# Mutational analysis of an antibody Fv against an acyl carrier protein

The binder covers a largely helical surface of a *Micromonospora* acyl carrier protein, where exposed hydrophobic side chains lie beside a glutamate-rich stretch that runs from a helix into a loop. Nothing here is measured: the target–binder complexes are models, and the binding outcomes are predictions drawn from them.

Target: MKEIVRGCMDSPSLDLQPDTDLWAAGITSMQVVRVMIAVEEEFEIELPEEVLTRETFTSVQAITQAVRELVAGESRVIGTSA

Starting Fv: VH: QVQLQESGPGLVKPSETLSLTCTVSGGSIVRSNELWGWIRQPPGKGLEWIGSILGGEYTFYNPSLKSRVTISVDTSKNQFSLKMNSMTAADTAVYYCARGGRYRSSSGRFVRGRNFDYWGQGTLVTVSS VL: QSALTQPPSVSGAPGQRVAISCTGSSANIGRGRSVHWYQQLPRTAPKLLIYGNSNRPSGVPDRFSGSQSGTSASLVITGLQPEDEADYFCQSFDVSQIIWVFGTGTKVTVL

Predicted structure:
């Protein structure tokens, strides 16, 4: 995940940690779209609109968690049970 | 069923700006996750991707062309347009608009194919003095 | 400006097998990236023929098949028919630059 985000931000001097706040580091809305496209291609998924939030793209950790939950939860997309 | 139709002038003078429009029916350009593109083909030659627009807002351009190219949307007419400035004879080509493919994965969710599944018929643009 | 490399032409008699190669690089094909193929009949728009290396859209005969290995892909036409005489283009997607890359095109001639 870090390498995808680093490539899309074009910020080689950025110390990119899992919890680095990407918005504070200067990620733009267009770069978020580039990250979305790269993630979808790498993991062979389409990110739904409910995942495409400012919170999801706050950090590498947040993006990674959203992808993991999407992949892990596919069998329970409709009619979520407790 | 999605249908695409290119329109615009067939003849452009050198150094002038080409303006083409793609009219889309049976689909929506501004719906999130929809990708639309412009591709050109010089006579007797191969296909060259010019640019794409995602969700009616985010544009991506072929790096070799991006200084001259703008893609925009008219949501009221469900159209997207190509403008290319500083035209030369090398830009003579058939210009196509196309839709990006979307497919269901084995999990039942959509994935983008990173291809173009529906194309317009194409319009020939000749650059000649 | 990058393009995927294809042979300019291939030919075969009706009923025979032809294969079209598509060669790229690690950036567009070589990391398991999907390759797509288009058929373009004379004076018509390209039509999606194969997507995701080997999937056929509805209406595409099973005599068309695709495969990918390393930095290359291949389109195979078996049982060659006169209506298969067309230009064929491969296409890939470079995710790092977010660009769509087409092949140079191959003319298939039915003898």
């Amino acid at each position: 995940m870090k390498e995808i985000v680093r490539g899309c931000m074009d910020s080689p001097s950025l110390d990119l940690q899992p919890d680095t706040d990407l918005w504070a580091a200067g990620i733009t809305s267009m770069q978020v779209v580039r990250v979305m496209i790269a993630v979808e291609e790498e993991f062979e998924i389409e990110l739904p609109e409910e995942v495409l939030t400012r919170e999801t793209f706050t950090s590498v950790q947040a993006i990674t968690q959203a992808v993991r939950e999407l992949v892990a939860g596919e069998s329970r997309v409709i009619g979520t049970s407790a | 069923q999605v249908q695409l139709q290119e329109s615009g002038p067939g003849l452009v003078k050198p150094s002038e700006t080409l303006s083409l429009t793609c009219t889309v029916s049976g689909g929506s350009i501004v719906r999130s996750n929809e990708l639309w593109g412009w591709i050109r083909q010089p006579p007797g030659k191969g296909l060259e991707w010019i640019g794409s627009i995602l969700g009616g807002e985010y544009t991506f351009y072929n790096p070799s062309l991006k200084s001259r190219v703008t893609i925009s949307v008219d949501t009221s007419k469900n159209q997207f347009s190509l403008k290319m400035n500083s035209m030369t004879a090398a830009d003579t080509a058939v210009y196509y608009c196309a839709r990006g493919g979307r497919y269901r994965s084995s999990s039942g969710r959509f994935v983008r194919g990173r291809n173009f599944d529906y194309w317009g018929q194409g319009t020939l643009v000749t650059v000649s003095s | 400006q990058s393009a995927l490399t294809q042979p300019p032409s291939v030919s075969g008699a009706p009923g025979q097998r032809v294969a079209i190669s598509c060669t790229g690089s690690s950036a567009n094909i070589g990391r398991g990236r999907s390759v797509h193929w288009y058929q373009q009949l004379p004076r018509t728009a390209p039509k999606l023929l194969i997507y995701g290396n080997s999937n056929r859209p509805s209406g595409v005969p099973d005599r068309f098949s695709g495969s990918q290995s390393g930095t290359s892909a291949s389109l195979v036409i078996t049982g060659l028919q006169p209506e298969d005489e067309a230009d064929y283009f491969c296409q890939s997607f470079d995710v790092s630059q977010i660009i769509w890359v087409f092949g140079t095109g191959t003319k298939v001639t039915v003898l």

Heavy- and light-chain residues carry the prefixes H: and L:, and unprefixed residues belong to the target. Numbering is sequential along each chain. Each mutant is built on and compared with the working design, the best so far.

## L:R33H

L:R33H leaves the ranking essentially unchanged. In CDR-L1, the arginine's salt bridge to E42 gives way to a histidine hydrogen bond with E41. One polar contact apparently substitutes for another, and the arginine stays.

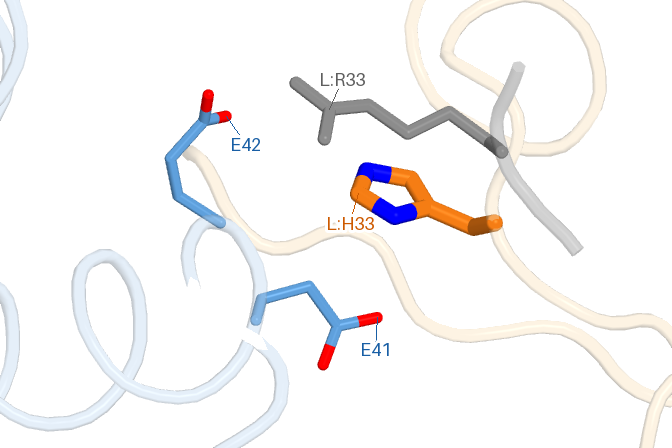
L:R33H beside E41 and E42, with the old side chain gray, the new one orange and target residues blue. Throughout, dashed lines are the polar contacts of just the one model drawn; the text goes by what most predictions agree on, which may be fewer bonds.

## H:R112E

The H:R112E mutant is a poorer predicted binder. This CDR-H3 arginine forms salt bridges with E40 and E46 and lies against the latter, whereas the mutant cannot be placed reliably. Repulsion between carboxylates is a plausible cause.

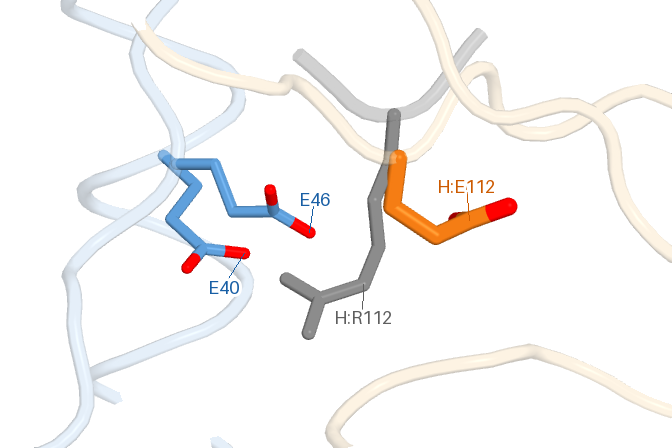
H:R112E near E40 and E46, with the mutant overlaid on the earlier pose.

## H:R102Y

With H:R102Y, the modelled interaction gets weaker. The arginine, also in CDR-H3, pairs with E46; the tyrosine mutant has no dependable binding geometry. A neutral ring probably cannot replace that charge pairing.

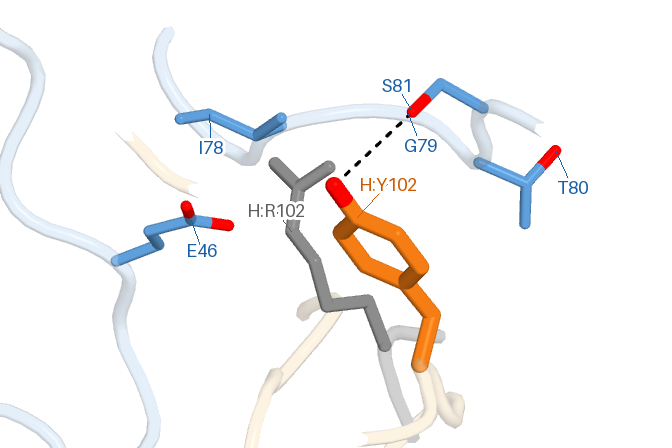
H:R102Y with E46, I78, G79, T80 and S81.

## H:R112Y

H:R112Y ranks lower, so the starting Fv remains the working design. Again the model yields no trustworthy placement. Since tyrosine is neutral, simply losing the positive charge facing E40 and E46 may be enough to cause harm.

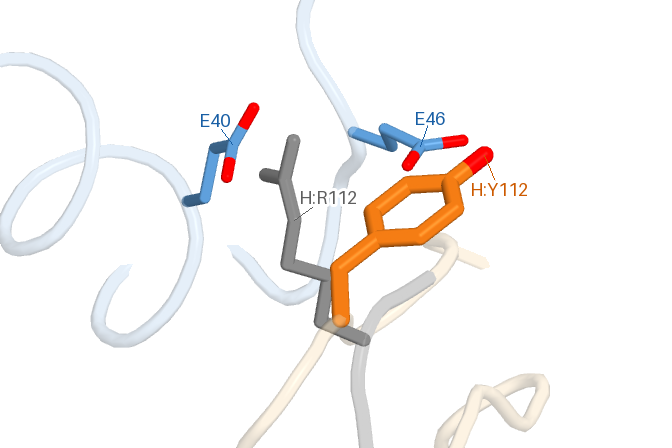
H:R112Y near E40 and E46, with the mutant superimposed on the earlier pose.

## H:G55Y and L:G32I

Together, H:G55Y and L:G32I give a better predicted binder, which becomes the working design. Neither glycine touches the target consistently. The new CDR-H2 tyrosine hydrogen-bonds to the L47 backbone and rests against P48, E49 and L52, while H:Y58 also reaches L52. The CDR-L1 isoleucine makes no persistent contact in this model. These contacts point toward the tyrosine, although the paired change cannot apportion credit.

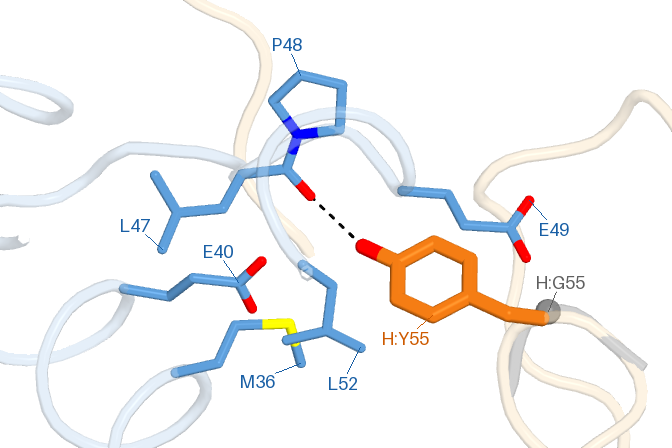
H:G55Y among M36, E40, L47, P48, E49 and L52, with the old binder overlaid on the new pose.

## H:Y55L

H:Y55L is predicted to bind much more weakly and is discarded. The tyrosine's hold on L47, P48, E49 and L52 gives way to an uncertain placement. Leucine is hydrophobic but has neither ring nor hydroxyl, suggesting that this loop needs more than a greasy side chain.

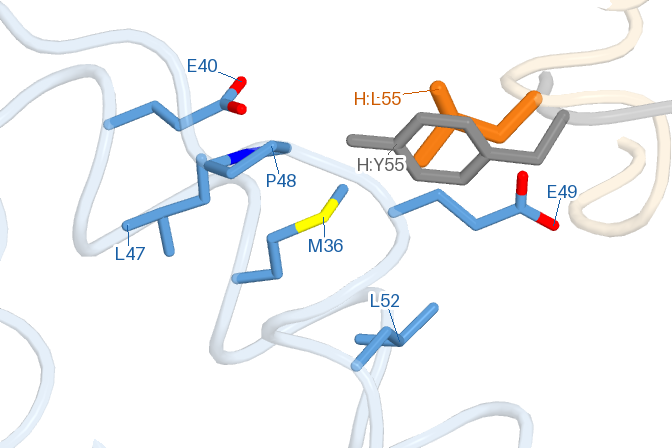
H:Y55L among M36, E40, L47, P48, E49 and L52, with the mutant overlaid on the earlier pose.

## H:F60I

The modelled interaction strengthens with H:F60I, which is carried forward. In the working design, this CDR-H2 phenylalanine contacts V33 and I37; isoleucine meets R34 and I37 instead. Elsewhere, H:Y61 gains M30, H:R114 hydrogen-bonds to the I37 backbone, and L:R33 pairs with E42. The smaller, branched side chain may let the Fv settle better against the helix.

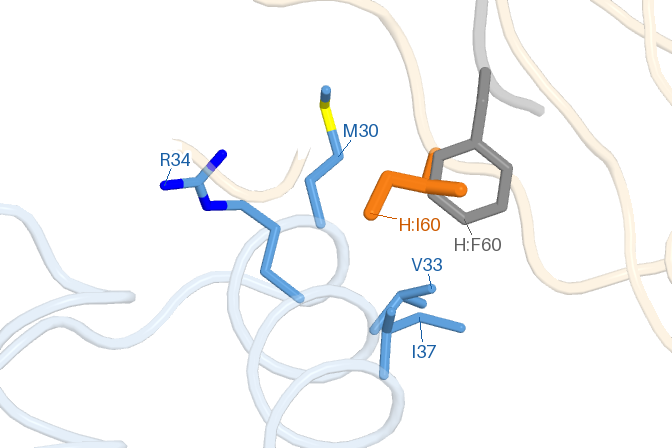
H:F60I with M30, V33, R34 and I37.

## H:R112F

H:R112F ranks far lower. The arginine's salt bridge to E40 and its packing against E46 disappear, and the Fv adopts a different pose in which phenylalanine has no stable target contact. Like glutamate and tyrosine, it lacks the positive charge this site seems to require.

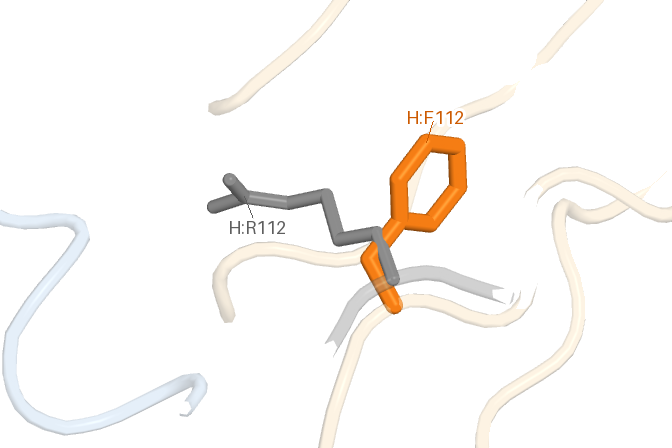
H:R112F, with the old binder overlaid on the new pose and no target residue near enough to draw.

## H:R114K

H:R114K is predicted to bind more tightly and joins the working design. The CDR-H3 arginine engages E40, E41 and the I37 backbone, whereas lysine keeps only the E41 salt bridge. Meanwhile, H:L35 comes against I37 and L:R33 gains a salt bridge to E41. The local losses do not explain the improvement; perhaps the slimmer cation leaves room for its neighbours.

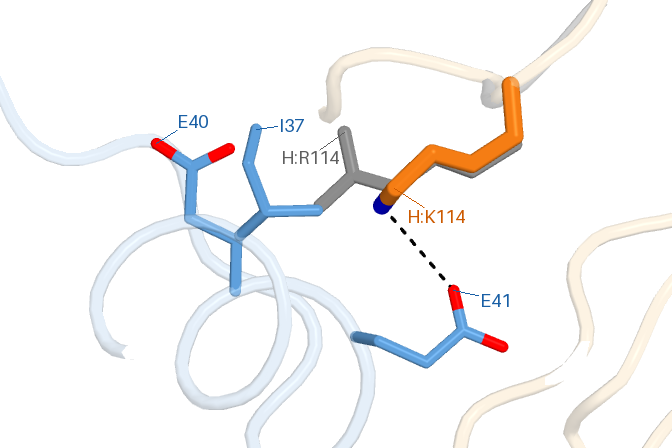
H:R114K beside I37, E40 and E41.

## H:Y55S and H:S105Y

Combining H:Y55S with H:S105Y produces a much poorer predicted binder. H:S55 only grazes L52, giving up the tyrosine's hold on the loop. In CDR-H3, H:S105 had brushed E44, while H:Y105 hydrogen-bonds to the E46 backbone and contacts P48, E74 and R76. The pose shifts: H:K114 gains E40, but H:L35 leaves I37 and H:Y58 leaves L52. Removing H:Y55 is a likely cause, though its effect is not isolated here.

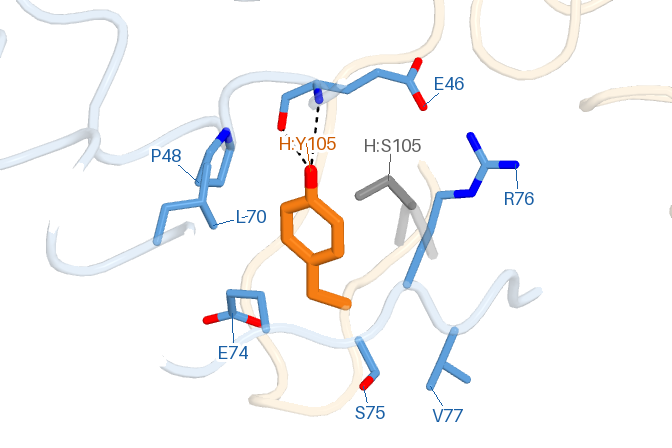
H:S105Y with E46, P48, L70, E74, S75, R76 and V77, with the old binder overlaid on the new pose.

## L:I98D

L:I98D greatly weakens the modelled interaction. The CDR-L3 isoleucine nestles against C8, R34 and A38; aspartate retains only R34, now with a salt bridge. H:K114 also loses its pairing with E41, and H:L35 its contact with I37. The new charge pair probably cannot repay the lost nonpolar packing and the cost of desolvating a carboxylate.

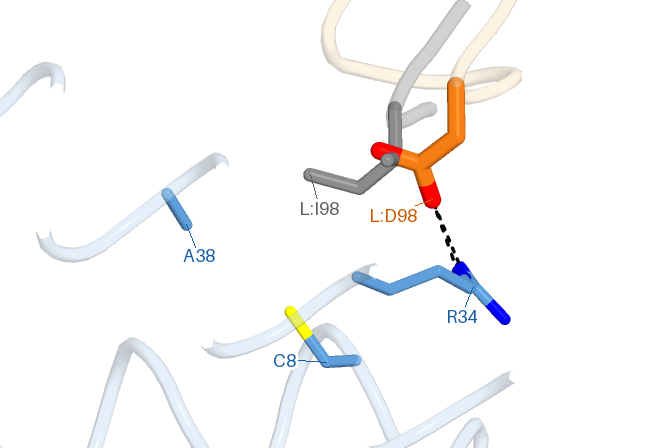
L:I98D with C8, R34 and A38.

## H:N33S

H:N33S ranks about level with the working design and is not adopted. Asparagine and serine alike only skim E46 from CDR-H1. H:R112 gains a hydrogen bond to the L47 backbone, while H:L35 loses I37 and L:I98 loses C8, changes that may offset one another.

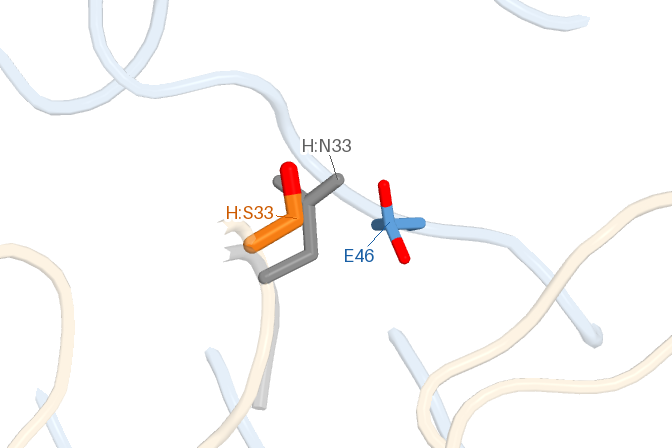
H:N33S beside E46.

## H:Y61F

Predicted binding hardly changes with H:Y61F, and the tyrosine is retained. Either CDR-H2 ring lies against M30, so the hydroxyl appears dispensable. H:L35 again loses I37, without evident cost.

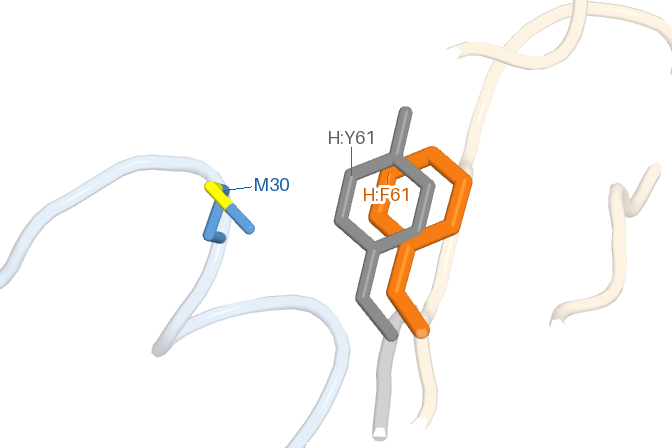
H:Y61F beside M30.

## H:Y55N and L:V95Y

The mutant carrying H:Y55N and L:V95Y ranks lower. Asparagine replaces the tyrosine's loop contacts with a hydrogen bond to the L52 backbone. In CDR-L3, L:V95 had touched E42, whereas L:Y95 contacts I37, E40 and E41 and hydrogen-bonds to E40. The pose differs, so these contacts belong to another arrangement, and neither mutation alone can be blamed.

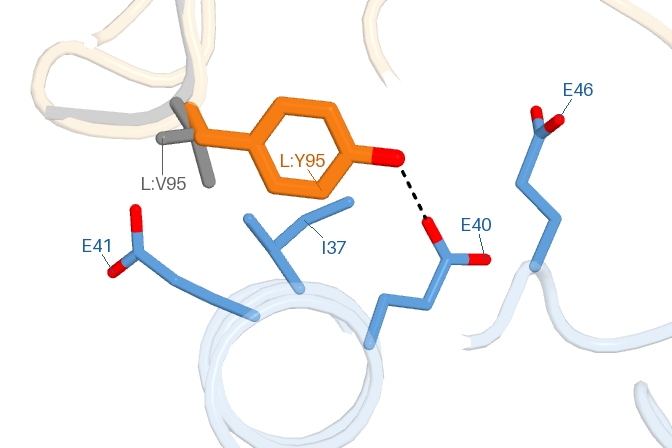
L:V95Y with I37, E40, E41 and E46, with the old binder overlaid on the new pose.

## H:R102N

H:R102N is predicted to bind far more weakly. The E46 salt bridge vanishes, and asparagine finds no lasting partner. H:N33 and H:F110 pick up contacts with E46, but H:Y55 loses its backbone hydrogen bond and its P48 contact. Taken with H:R102Y, this suggests that the charge helps position the wider interface.

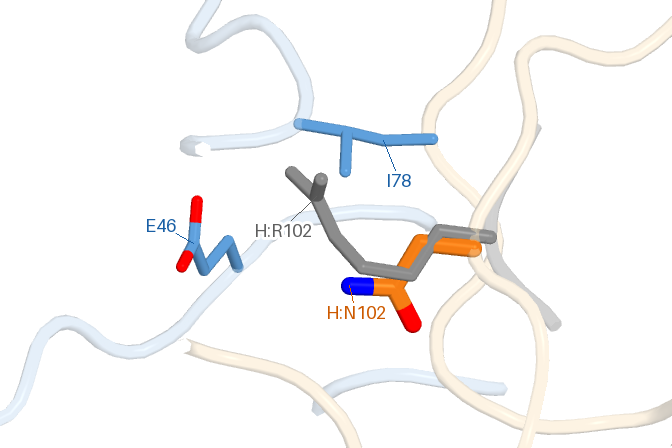
H:R102N with E46 and I78.

## The resulting design

The best design carries H:G55Y, H:F60I, H:R114K and L:G32I. It ranks far above the starting Fv, and its interface is predicted with confidence. In this model L:I32 contacts E42 and E44, although its separate contribution is untested.

Final Fv: VH: QVQLQESGPGLVKPSETLSLTCTVSGGSIVRSNELWGWIRQPPGKGLEWIGSILYGEYTIYNPSLKSRVTISVDTSKNQFSLKMNSMTAADTAVYYCARGGRYRSSSGRFVRGKNFDYWGQGTLVTVSS VL: QSALTQPPSVSGAPGQRVAISCTGSSANIGRIRSVHWYQQLPRTAPKLLIYGNSNRPSGVPDRFSGSQSGTSASLVITGLQPEDEADYFCQSFDVSQIIWVFGTGTKVTVL

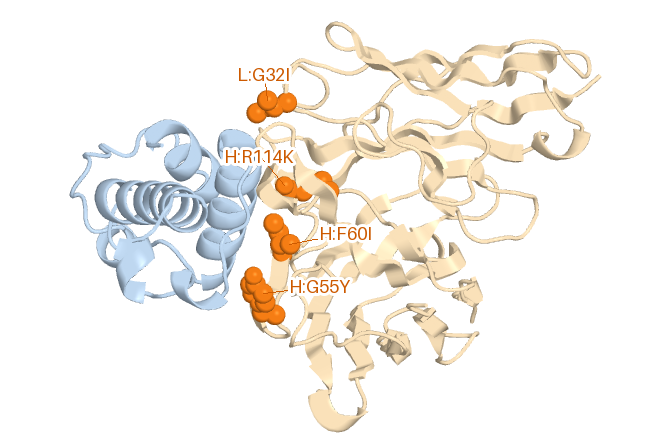
The final complex, with the target pale blue, the binder pale orange and side chains that differ from the start shown as orange spheres.

## What the target asks of a binder

The predictions favor positive charge facing the acidic stretch: arginine at H:102 for E46, arginine at H:112 for E40, and lysine over arginine at H:114 for E41. Along the helix they favor compact hydrophobic side chains, with isoleucine at H:60 against R34 and I37, and at L:98 against C8, R34 and A38. The loop from L47 to L52 is best served by tyrosine at H:55, which combines ring packing with a backbone hydrogen bond. H:33, H:61 and L:33 tolerate the substitutions tested.

The predictions disfavor removing the positive charge at H:102 or H:112, replacing H:Y55 with a smaller side chain, and placing a carboxylate at L:98, even when it gains a salt bridge.